# Designing an antibody Fv against a colicin D immunity domain

How does an antibody grip a surface where acidic side chains are mixed with hydrophobic ones? Carboxylates are costly to bury without a polar partner, while nonpolar groups favor close packing away from water. This largely helical site on a colicin D immunity protein domain-containing protein from Halobacteria poses both problems. All structures and binding effects here are computed, not measured.

Target sequence: MNDKDIIQKYSKLIQRFIQNETTASEFSDEYLDEFIEEDGEFSEETYEILQNMFAEAEAYCENPELRGERDIGEAELRNVATETATKLEQRLKDTDC

Starting Fv: VH: EVQLQQSGAELVRPGASVKLSCTASGFSVKGLLLHWVKQRPEQGLEWIGRIVMFIDLIRYAPKFQDKATITADTSSNTAYLQLSSLTSEDTAVYYCTRMRRRKRYGGVYWGQGTTLTVSS VL: DIQMTQTTSSLSASLGDRVTISCRASQDVSNYLNWYQQKPDGTVKLLIYYASNLYSGVPSRFSGSGSGTDYSLTISNLEQEDIATYFCQQTYAFPFTFGGGTKVEIK

The predicted pose of the binder on its target:
Amino acid sequence: MNDKDIIQKYSKLIQRFIQNETTASEFSDEYLDEFIEEDGEFSEETYEILQNMFAEAEAYCENPELRGERDIGEAELRNVATETATKLEQRLKDTDC
Amino acid sequence: EVQLQQSGAELVRPGASVKLSCTASGFSVKGLLLHWVKQRPEQGLEWIGRIVMFIDLIRYAPKFQDKATITADTSSNTAYLQLSSLTSEDTAVYYCTRMRRRKRYGGVYWGQGTTLTVSS
Amino acid sequence: DIQMTQTTSSLSASLGDRVTISCRASQDVSNYLNWYQQKPDGTVKLLIYYASNLYSGVPSRFSGSGSGTDYSLTISNLEQEDIATYFCQQTYAFPFTFGGGTKVEIK
């Protein structure tokens, strides 16, 4: 699996969340499971984008009373997801050339 | 076949430090996420922390933030648990484990455990 | 931190018995609840994840149930090899925490 295939897979996952087809908890669960089992080949640039989204998804905690200093809620998760989607779209344009 | 091989038993004196190791073999995936768990007799199991090895992303339980240091060597697929300023309360069996937080199951593996004895 | 309580620390049962082990969380853990078996030799294995899902390779006599704060592990037909200590664990929030364990012995 190359950079283009990887970018498209994760972009689809993220877009479902952005479009409210999955909840924040569902998105976090799916992203974590997909990334931790990932064995495809991709560039360092793409990997860094994906691992940042992994770190934020892992920090998501639904219950505000249980959030520590490094934890985030749904609003922050959606902001990071939107930023990640934008970065992945730019990466896709860069690889199509 | 995935295996988690832990280093051998340790006998150390109070005040010293020790570094325990856990080597993963049989992995075909890039992401390696390892947890450390402490078990004292009568105290049950305590989660110490975990590392996502390739991105060096580490989380500690608050109780262990000043006691434990988790590191990794990705070239050898080895995670380390360093314990400092040892006391008798650190006498325990320490496990490394690959576990999952979420509702999908995946490969879940436990090391054989390393016995640490802190004795004056 | 979420406290996990197993009020029964040990129990005795006969071969073939139905055994139920309880686990209570100090707050809702939304089924992010695992059950582990620790054999006398120290070997630890996952039995149940996400409250009720049977992990691959685990005998079907093991089952998990519950929701919210109250969870149970059931062994429907106790066998000699089931002599062990059983721990629940929540993975809803950091730090992950375990119950105190329930040791199962044969009468």

H: and L: mark the antibody's heavy and light chains, and unprefixed residues belong to the target. Numbering is sequential along each chain. Each mutant is compared with the parent sequence, the best design up to that point.

1. Q: What happens with H:Arg100→Trp and H:Arg101→Phe in CDR-H3, plus L:Tyr92→Phe in CDR-L3? A: The swaps are predicted to be tolerated, without gain, so the parent sequence stays. H:Trp100 gives up salt bridges to Asp33 and Glu37 and only grazes Asp33. H:Phe101 trades a hydrogen bond to the Glu58 backbone for packing against Leu32 and Glu58, which may compensate. L:Phe92 still lies against Asn63 and Leu66.

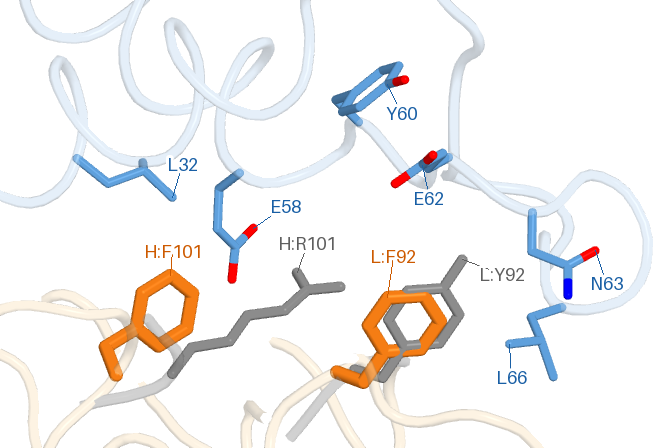
L:Tyr92→Phe and H:Arg101→Phe, with old side chains gray, new ones orange, and target residues including Leu32, Glu58, Asn63 and Leu66 blue. In every panel, a dashed line is a polar contact in that particular model; the text follows the consensus of the predictions, so the two can differ.

2. Q: How do H:Ser28→Gly, H:Leu33→Phe, L:Tyr32→Phe and L:Tyr92→Phe fare together? A: They are predicted to impair binding severely and are dropped. No reliable pose emerges, so the new contacts are unknown. In the parent sequence, H:Leu33 rests against Ile36, and L:Tyr32 makes a hydrogen bond to Asp29 that a phenylalanine side chain cannot supply. Disturbing either could contribute.

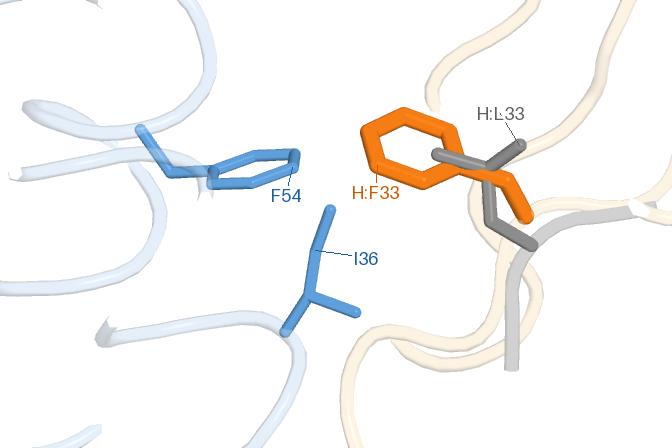
H:Leu33→Phe, shown with Ile36 and Phe54.

3. Q: What does H:Val29→Ser do in CDR-H1? A: Predicted binding is about unchanged, and the swap is not kept. Valine leans on Glu37, whereas the smaller, polar serine finds no lasting partner. H:Lys103 also leaves Asp29, and H:Arg104 loses its salt bridge to Asp33, suggesting that these contacts add little here.

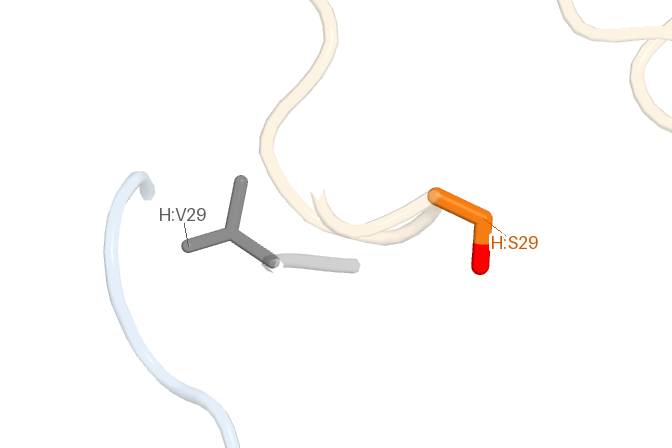
H:Val29→Ser, with the old binder overlaid on the new pose and no target residue near enough to draw.

4. Q: What follows from H:Leu57→Phe in CDR-H2? A: The mutant is a poorer predicted binder, so leucine stays. Both side chains meet Ala55, and the rigid ring may fit less comfortably there. The contacts alone do not explain the decline, since H:Lys30 and H:Leu33 actually gain interactions with Tyr47 and Phe54, respectively.

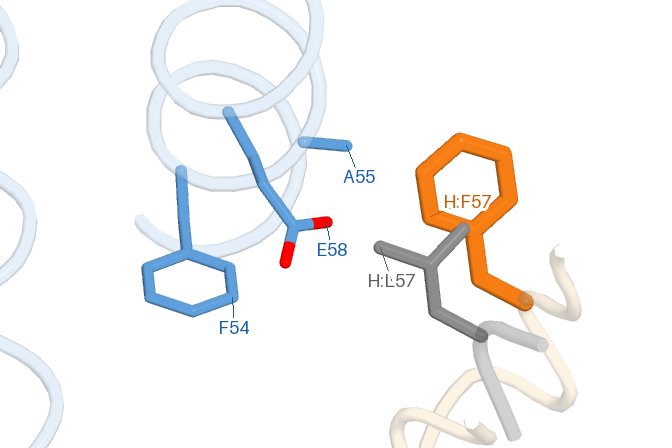
H:Leu57→Phe beside Phe54, Ala55 and Glu58.

5. Q: How does H:Arg102→Tyr in CDR-H3 affect binding? A: It is predicted to improve binding and enters the parent sequence. Arginine forms a salt bridge with Asp29, hydrogen-bonds to Ser28 and touches Leu32, while tyrosine simply lies against Asp29. Neighboring loop residues lose contacts too, so the gain has no obvious source. Perhaps a neutral ring is cheaper to desolvate, or eases repulsion in a loop crowded with positive charges.

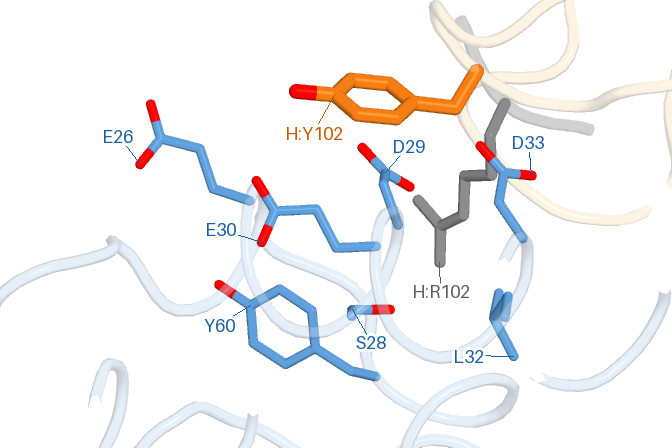
H:Arg102→Tyr among Ser28, Asp29, Leu32 and Asp33.

6. Q: What if CDR-H2 receives H:Phe54→Val, H:Leu57→Phe and H:Ile58→Tyr? A: The modelled interface deteriorates, and the swaps are discarded. H:Val54 keeps contact with Tyr47 using a smaller side chain, H:Phe57 reaches Glu58 as well as Ala55, and H:Tyr58 gains a backbone hydrogen bond to Arg70. H:Phe57 is a plausible culprit given mutant 4, though it is not isolated here.

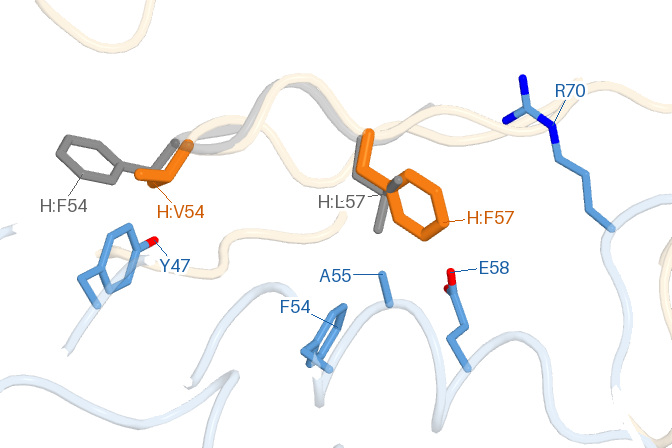
H:Leu57→Phe and H:Phe54→Val with Tyr47, Ala55 and Glu58.

7. Q: What is the effect of H:Lys30→Asn, H:Ile55→Val and H:Gly107→Arg, one in each heavy-chain CDR? A: This mutant is predicted to bind more weakly and is set aside. H:Asn30 preserves the hydrogen bond to the Gly40 backbone but loses Phe42 and Tyr47. H:Val55 holds Gln51 but no longer reaches Tyr47, and H:Arg107, like glycine, only brushes Glu37. The shorter side chains may leave the aromatic patch poorly covered.

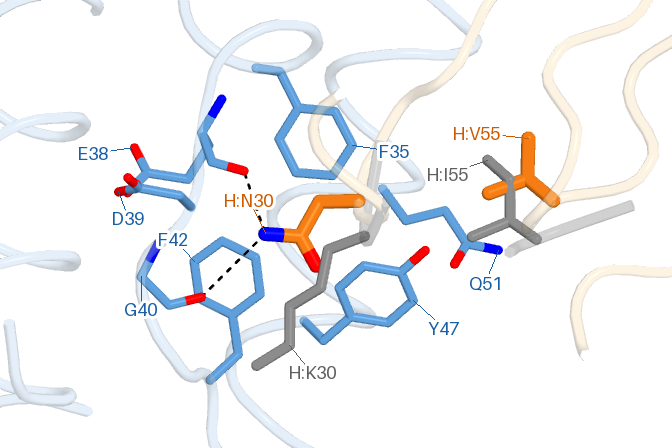
H:Lys30→Asn and H:Ile55→Val with Gly40, Phe42, Tyr47 and Gln51.

8. Q: How does L:Tyr92→His in CDR-L3 compare? A: The swap is predicted to be damaging, so tyrosine remains. Tyrosine sits against Asn63 and Leu66, whereas histidine makes only glancing contact with Leu66. Its smaller, more polar ring probably covers that leucine less well.

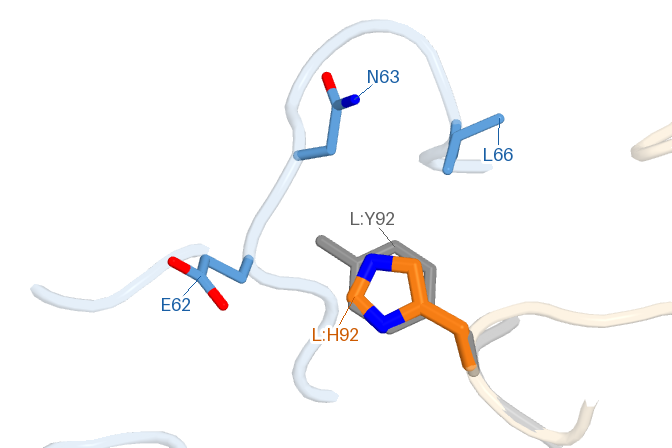
L:Tyr92→His near Glu62, Asn63 and Leu66.

9. Q: What comes of combining H:Ile58→His, H:Tyr102→Lys, L:Tyr92→Phe and L:Phe94→Tyr? A: The result is a much poorer predicted binder, and the parent sequence stands. The contacts offer little explanation. H:His58 remains marginal at Arg70, L:Phe92 retains its packing, and L:Tyr94 adds a hydrogen bond to Glu58. H:Lys102 lies against Asp29 without a salt bridge, so it may restore a charge that brings little return.

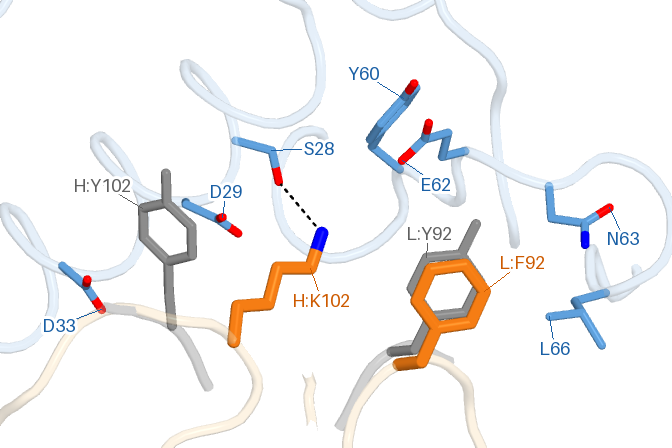
H:Tyr102→Lys and L:Tyr92→Phe with Asp29, Asn63 and Leu66.

10. Q: How does the Fv respond to H:Arg59→Asn, H:Tyr102→Arg, L:Tyr92→Ser and L:Ala93→Leu? A: It is predicted to bind more weakly, and none is retained. H:Asn59 loses the salt bridge to Asp71, which H:Arg102 takes up in a shifted pose. L:Ser92 and L:Leu93 only skim Leu66, and the framework residue L:Ile2 leaves it. CDR-H2 also loses packing at Phe54 and Ala55. The new contacts apparently cannot repay these losses.

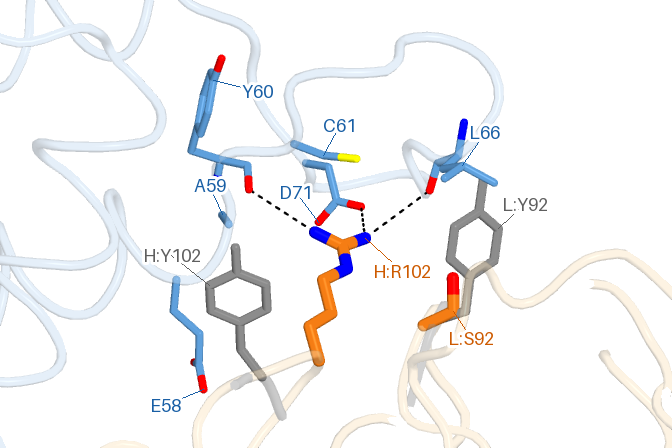
H:Tyr102→Arg and L:Tyr92→Ser with Cys61, Leu66 and Asp71, the old binder overlaid on the new pose.

11. Q: What happens when the CDR3 loops take H:Arg100→Leu, H:Lys103→Asn and L:Phe94→Tyr? A: The modelled interface improves, and all three join the parent sequence. H:Leu100 exchanges salt bridges to Asp33 and Glu37 for packing along Leu32, Asp33 and Ile36, a helical face that plausibly suits an aliphatic side chain. L:Tyr94 keeps its ring against Glu58 and adds a hydrogen bond, while H:Asn103 stays peripheral to Asp33. No swap can be credited alone, and L:Tyr94 also appears in the unfavorable mutant 9.

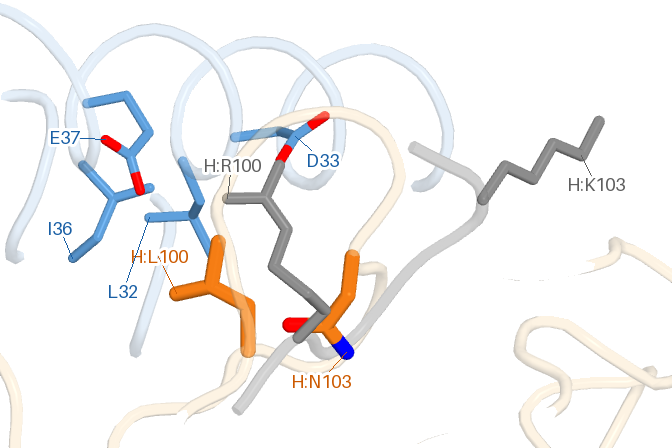
H:Arg100→Leu and H:Lys103→Asn with Leu32, Asp33, Ile36 and Glu37.

12. Q: What does L:Tyr32→Arg do in CDR-L1? A: It is predicted to impair binding and is rejected. Tyrosine both hydrogen-bonds to Asp29 and rests against it. Arginine substitutes a salt bridge, and elsewhere H:Lys30 loses contact with Phe35. Charge pairing seems to be worth less here than a ring carrying a hydroxyl.

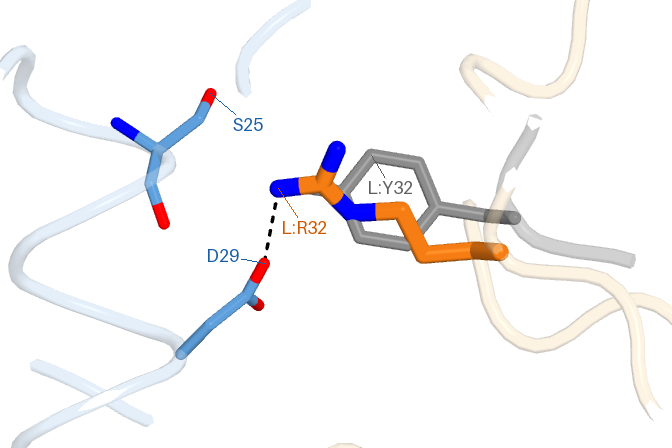
L:Tyr32→Arg beside Ser25 and Asp29.

13. Q: How do H:Lys30→Val, H:Arg50→His, H:Arg59→Tyr and L:Tyr32→His perform? A: Together they are predicted to be highly damaging, leaving the parent sequence in place. The complex cannot be modelled with confidence, so any explanation rests on the old contacts. The swaps remove the arginines paired with Glu58 and Asp71, the lysine lying along Phe35, Phe42 and Tyr47, and the tyrosine bonded to Asp29. Several anchors may fail at once.

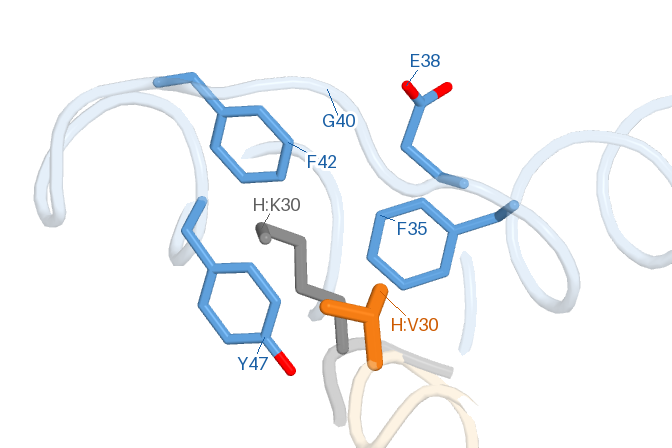
H:Lys30→Val with Phe35, Gly40, Phe42 and Tyr47.

14. Q: What does H:Val29→Ser do in the current parent sequence? A: Here it is predicted to be advantageous and is carried forward. Both residues merely graze Tyr47, and H:Phe54 loses its packing against Gln51, so the contacts do not account for the gain. The contrast with mutant 3 suggests that the effect depends on the surrounding sequence.

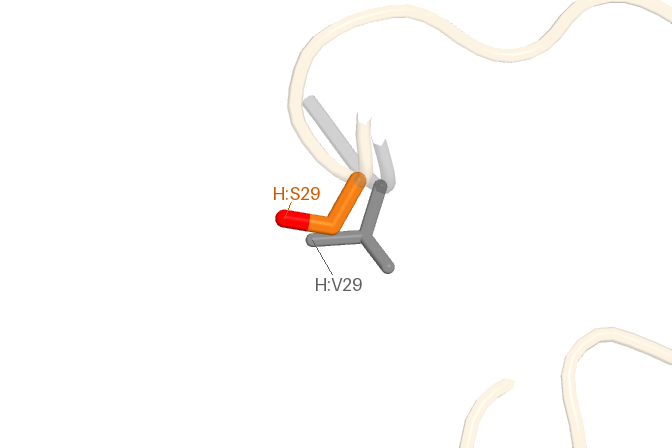
H:Val29→Ser, with no target residue close enough to show.

15. Q: What results from H:Leu33→Tyr in CDR-H1 with H:Arg98→Tyr, H:Tyr102→Asn and H:Arg104→Gln in CDR-H3? A: The modelled interface deteriorates sharply, and the mutant is dropped. H:Tyr33 meets Ile36 instead of Phe54 and Glu58. H:Tyr98 forfeits both the Glu37 salt bridge and close packing against Ile36, while H:Leu100 loses Leu32. These losses probably outweigh the new hydrogen bond from H:Asn102 to the Asp29 backbone and the closer contact of H:Gln104 with Asp33.

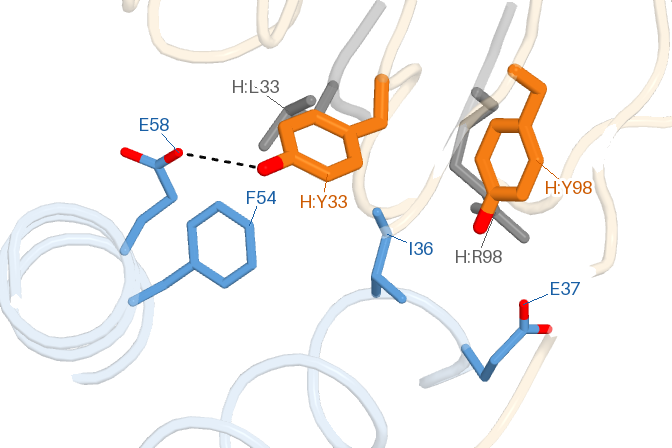
H:Leu33→Tyr and H:Arg98→Tyr with Ile36, Glu37, Phe54 and Glu58.

16. Q: How does H:Val52→Ile in CDR-H2 fare? A: It is predicted to be tolerated, with no clear benefit, so valine stays. The extra carbon reaches Ala55 while contact with Phe54 persists. Meanwhile H:Arg101 switches its salt bridge from Asp29 to Asp71, and H:Tyr102 engages Tyr60. Gains and losses may cancel.

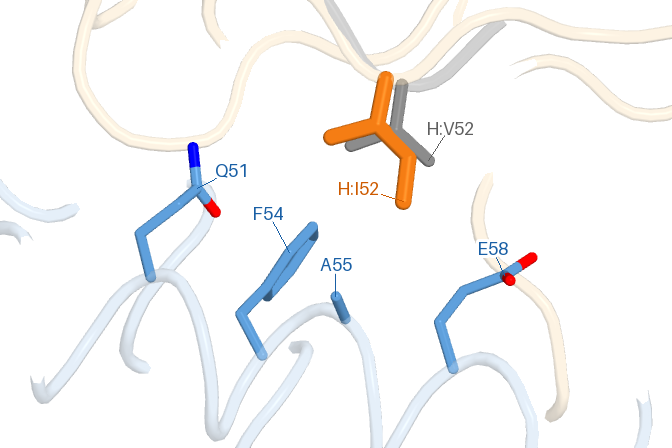
H:Val52→Ile near Gln51, Phe54, Ala55 and Glu58.

17. Q: What follows from H:Lys30→Arg, H:Val52→Ile, H:Asn103→His and L:Ser30→His? A: The mutant is predicted to bind more tightly and becomes the parent sequence. In CDR-H1, H:Arg30 gives up Phe35, Glu38 and Gly40, keeps Phe42 and Tyr47, and gains a salt bridge to Glu44. H:Ile52 spans Phe54, Ala55 and Glu58. H:His103 scarcely meets Asp33, and L:His30 has no stable partner. Since H:Ile52 alone is neutral, the new salt bridge is a plausible contributor, but no mutant isolates it.

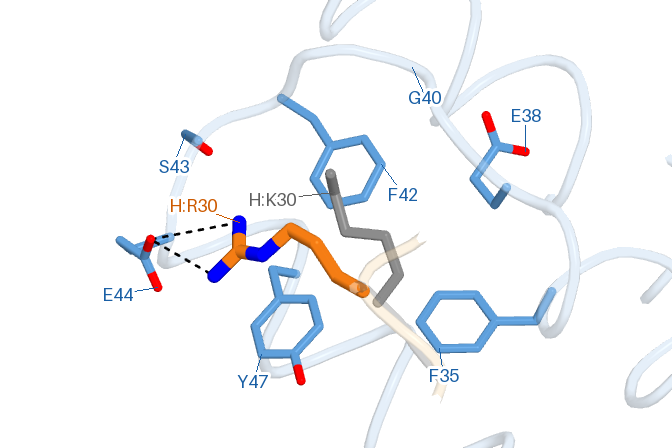
H:Lys30→Arg with Phe35, Phe42, Glu44 and Tyr47.

Mutant 17 is the best design overall, a far better predicted binder than the starting Fv, with a confidently modelled interface. It carries H:Val29→Ser, H:Lys30→Arg, H:Val52→Ile, H:Arg100→Leu, H:Arg102→Tyr, H:Lys103→His, L:Ser30→His and L:Phe94→Tyr.

Final Fv: VH: EVQLQQSGAELVRPGASVKLSCTASGFSSRGLLLHWVKQRPEQGLEWIGRIIMFIDLIRYAPKFQDKATITADTSSNTAYLQLSSLTSEDTAVYYCTRMLRYHRYGGVYWGQGTTLTVSS VL: DIQMTQTTSSLSASLGDRVTISCRASQDVHNYLNWYQQKPDGTVKLLIYYASNLYSGVPSRFSGSGSGTDYSLTISNLEQEDIATYFCQQTYAYPFTFGGGTKVEIK

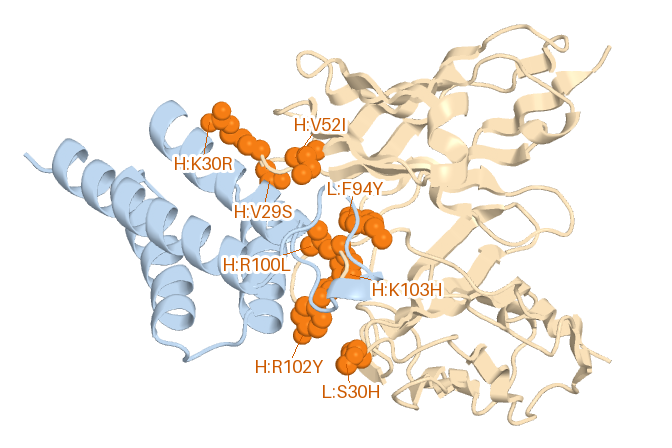
The final complex, with the target pale blue, the binder pale orange and side chains that differ from the start as orange spheres.

For this target, the predictions favor positive charge at particular places. H:Arg30 pairs with Glu44, H:Arg50 with Glu58, H:Arg59 with Asp71, H:Arg98 with Glu37 and H:Arg101 with Asp29, although none is tested alone. Other positions facing acids suit tyrosine: single swaps favor it over arginine at H:102 and L:32, beside Asp29, and L:Tyr94 offers Glu58 a hydrogen bond.

Between these polar contacts, the favored designs place aliphatic side chains, with H:Leu100 on Leu32 and Ile36 and valine or isoleucine at H:52 on Phe54. They also keep a long side chain at H:30 along Phe42 and Tyr47, and a tyrosine ring at L:92 over Leu66. The predictions argue against phenylalanine at H:57, smaller polar residues at L:92, removing several anchors together, and assuming that every carboxylate needs another arginine.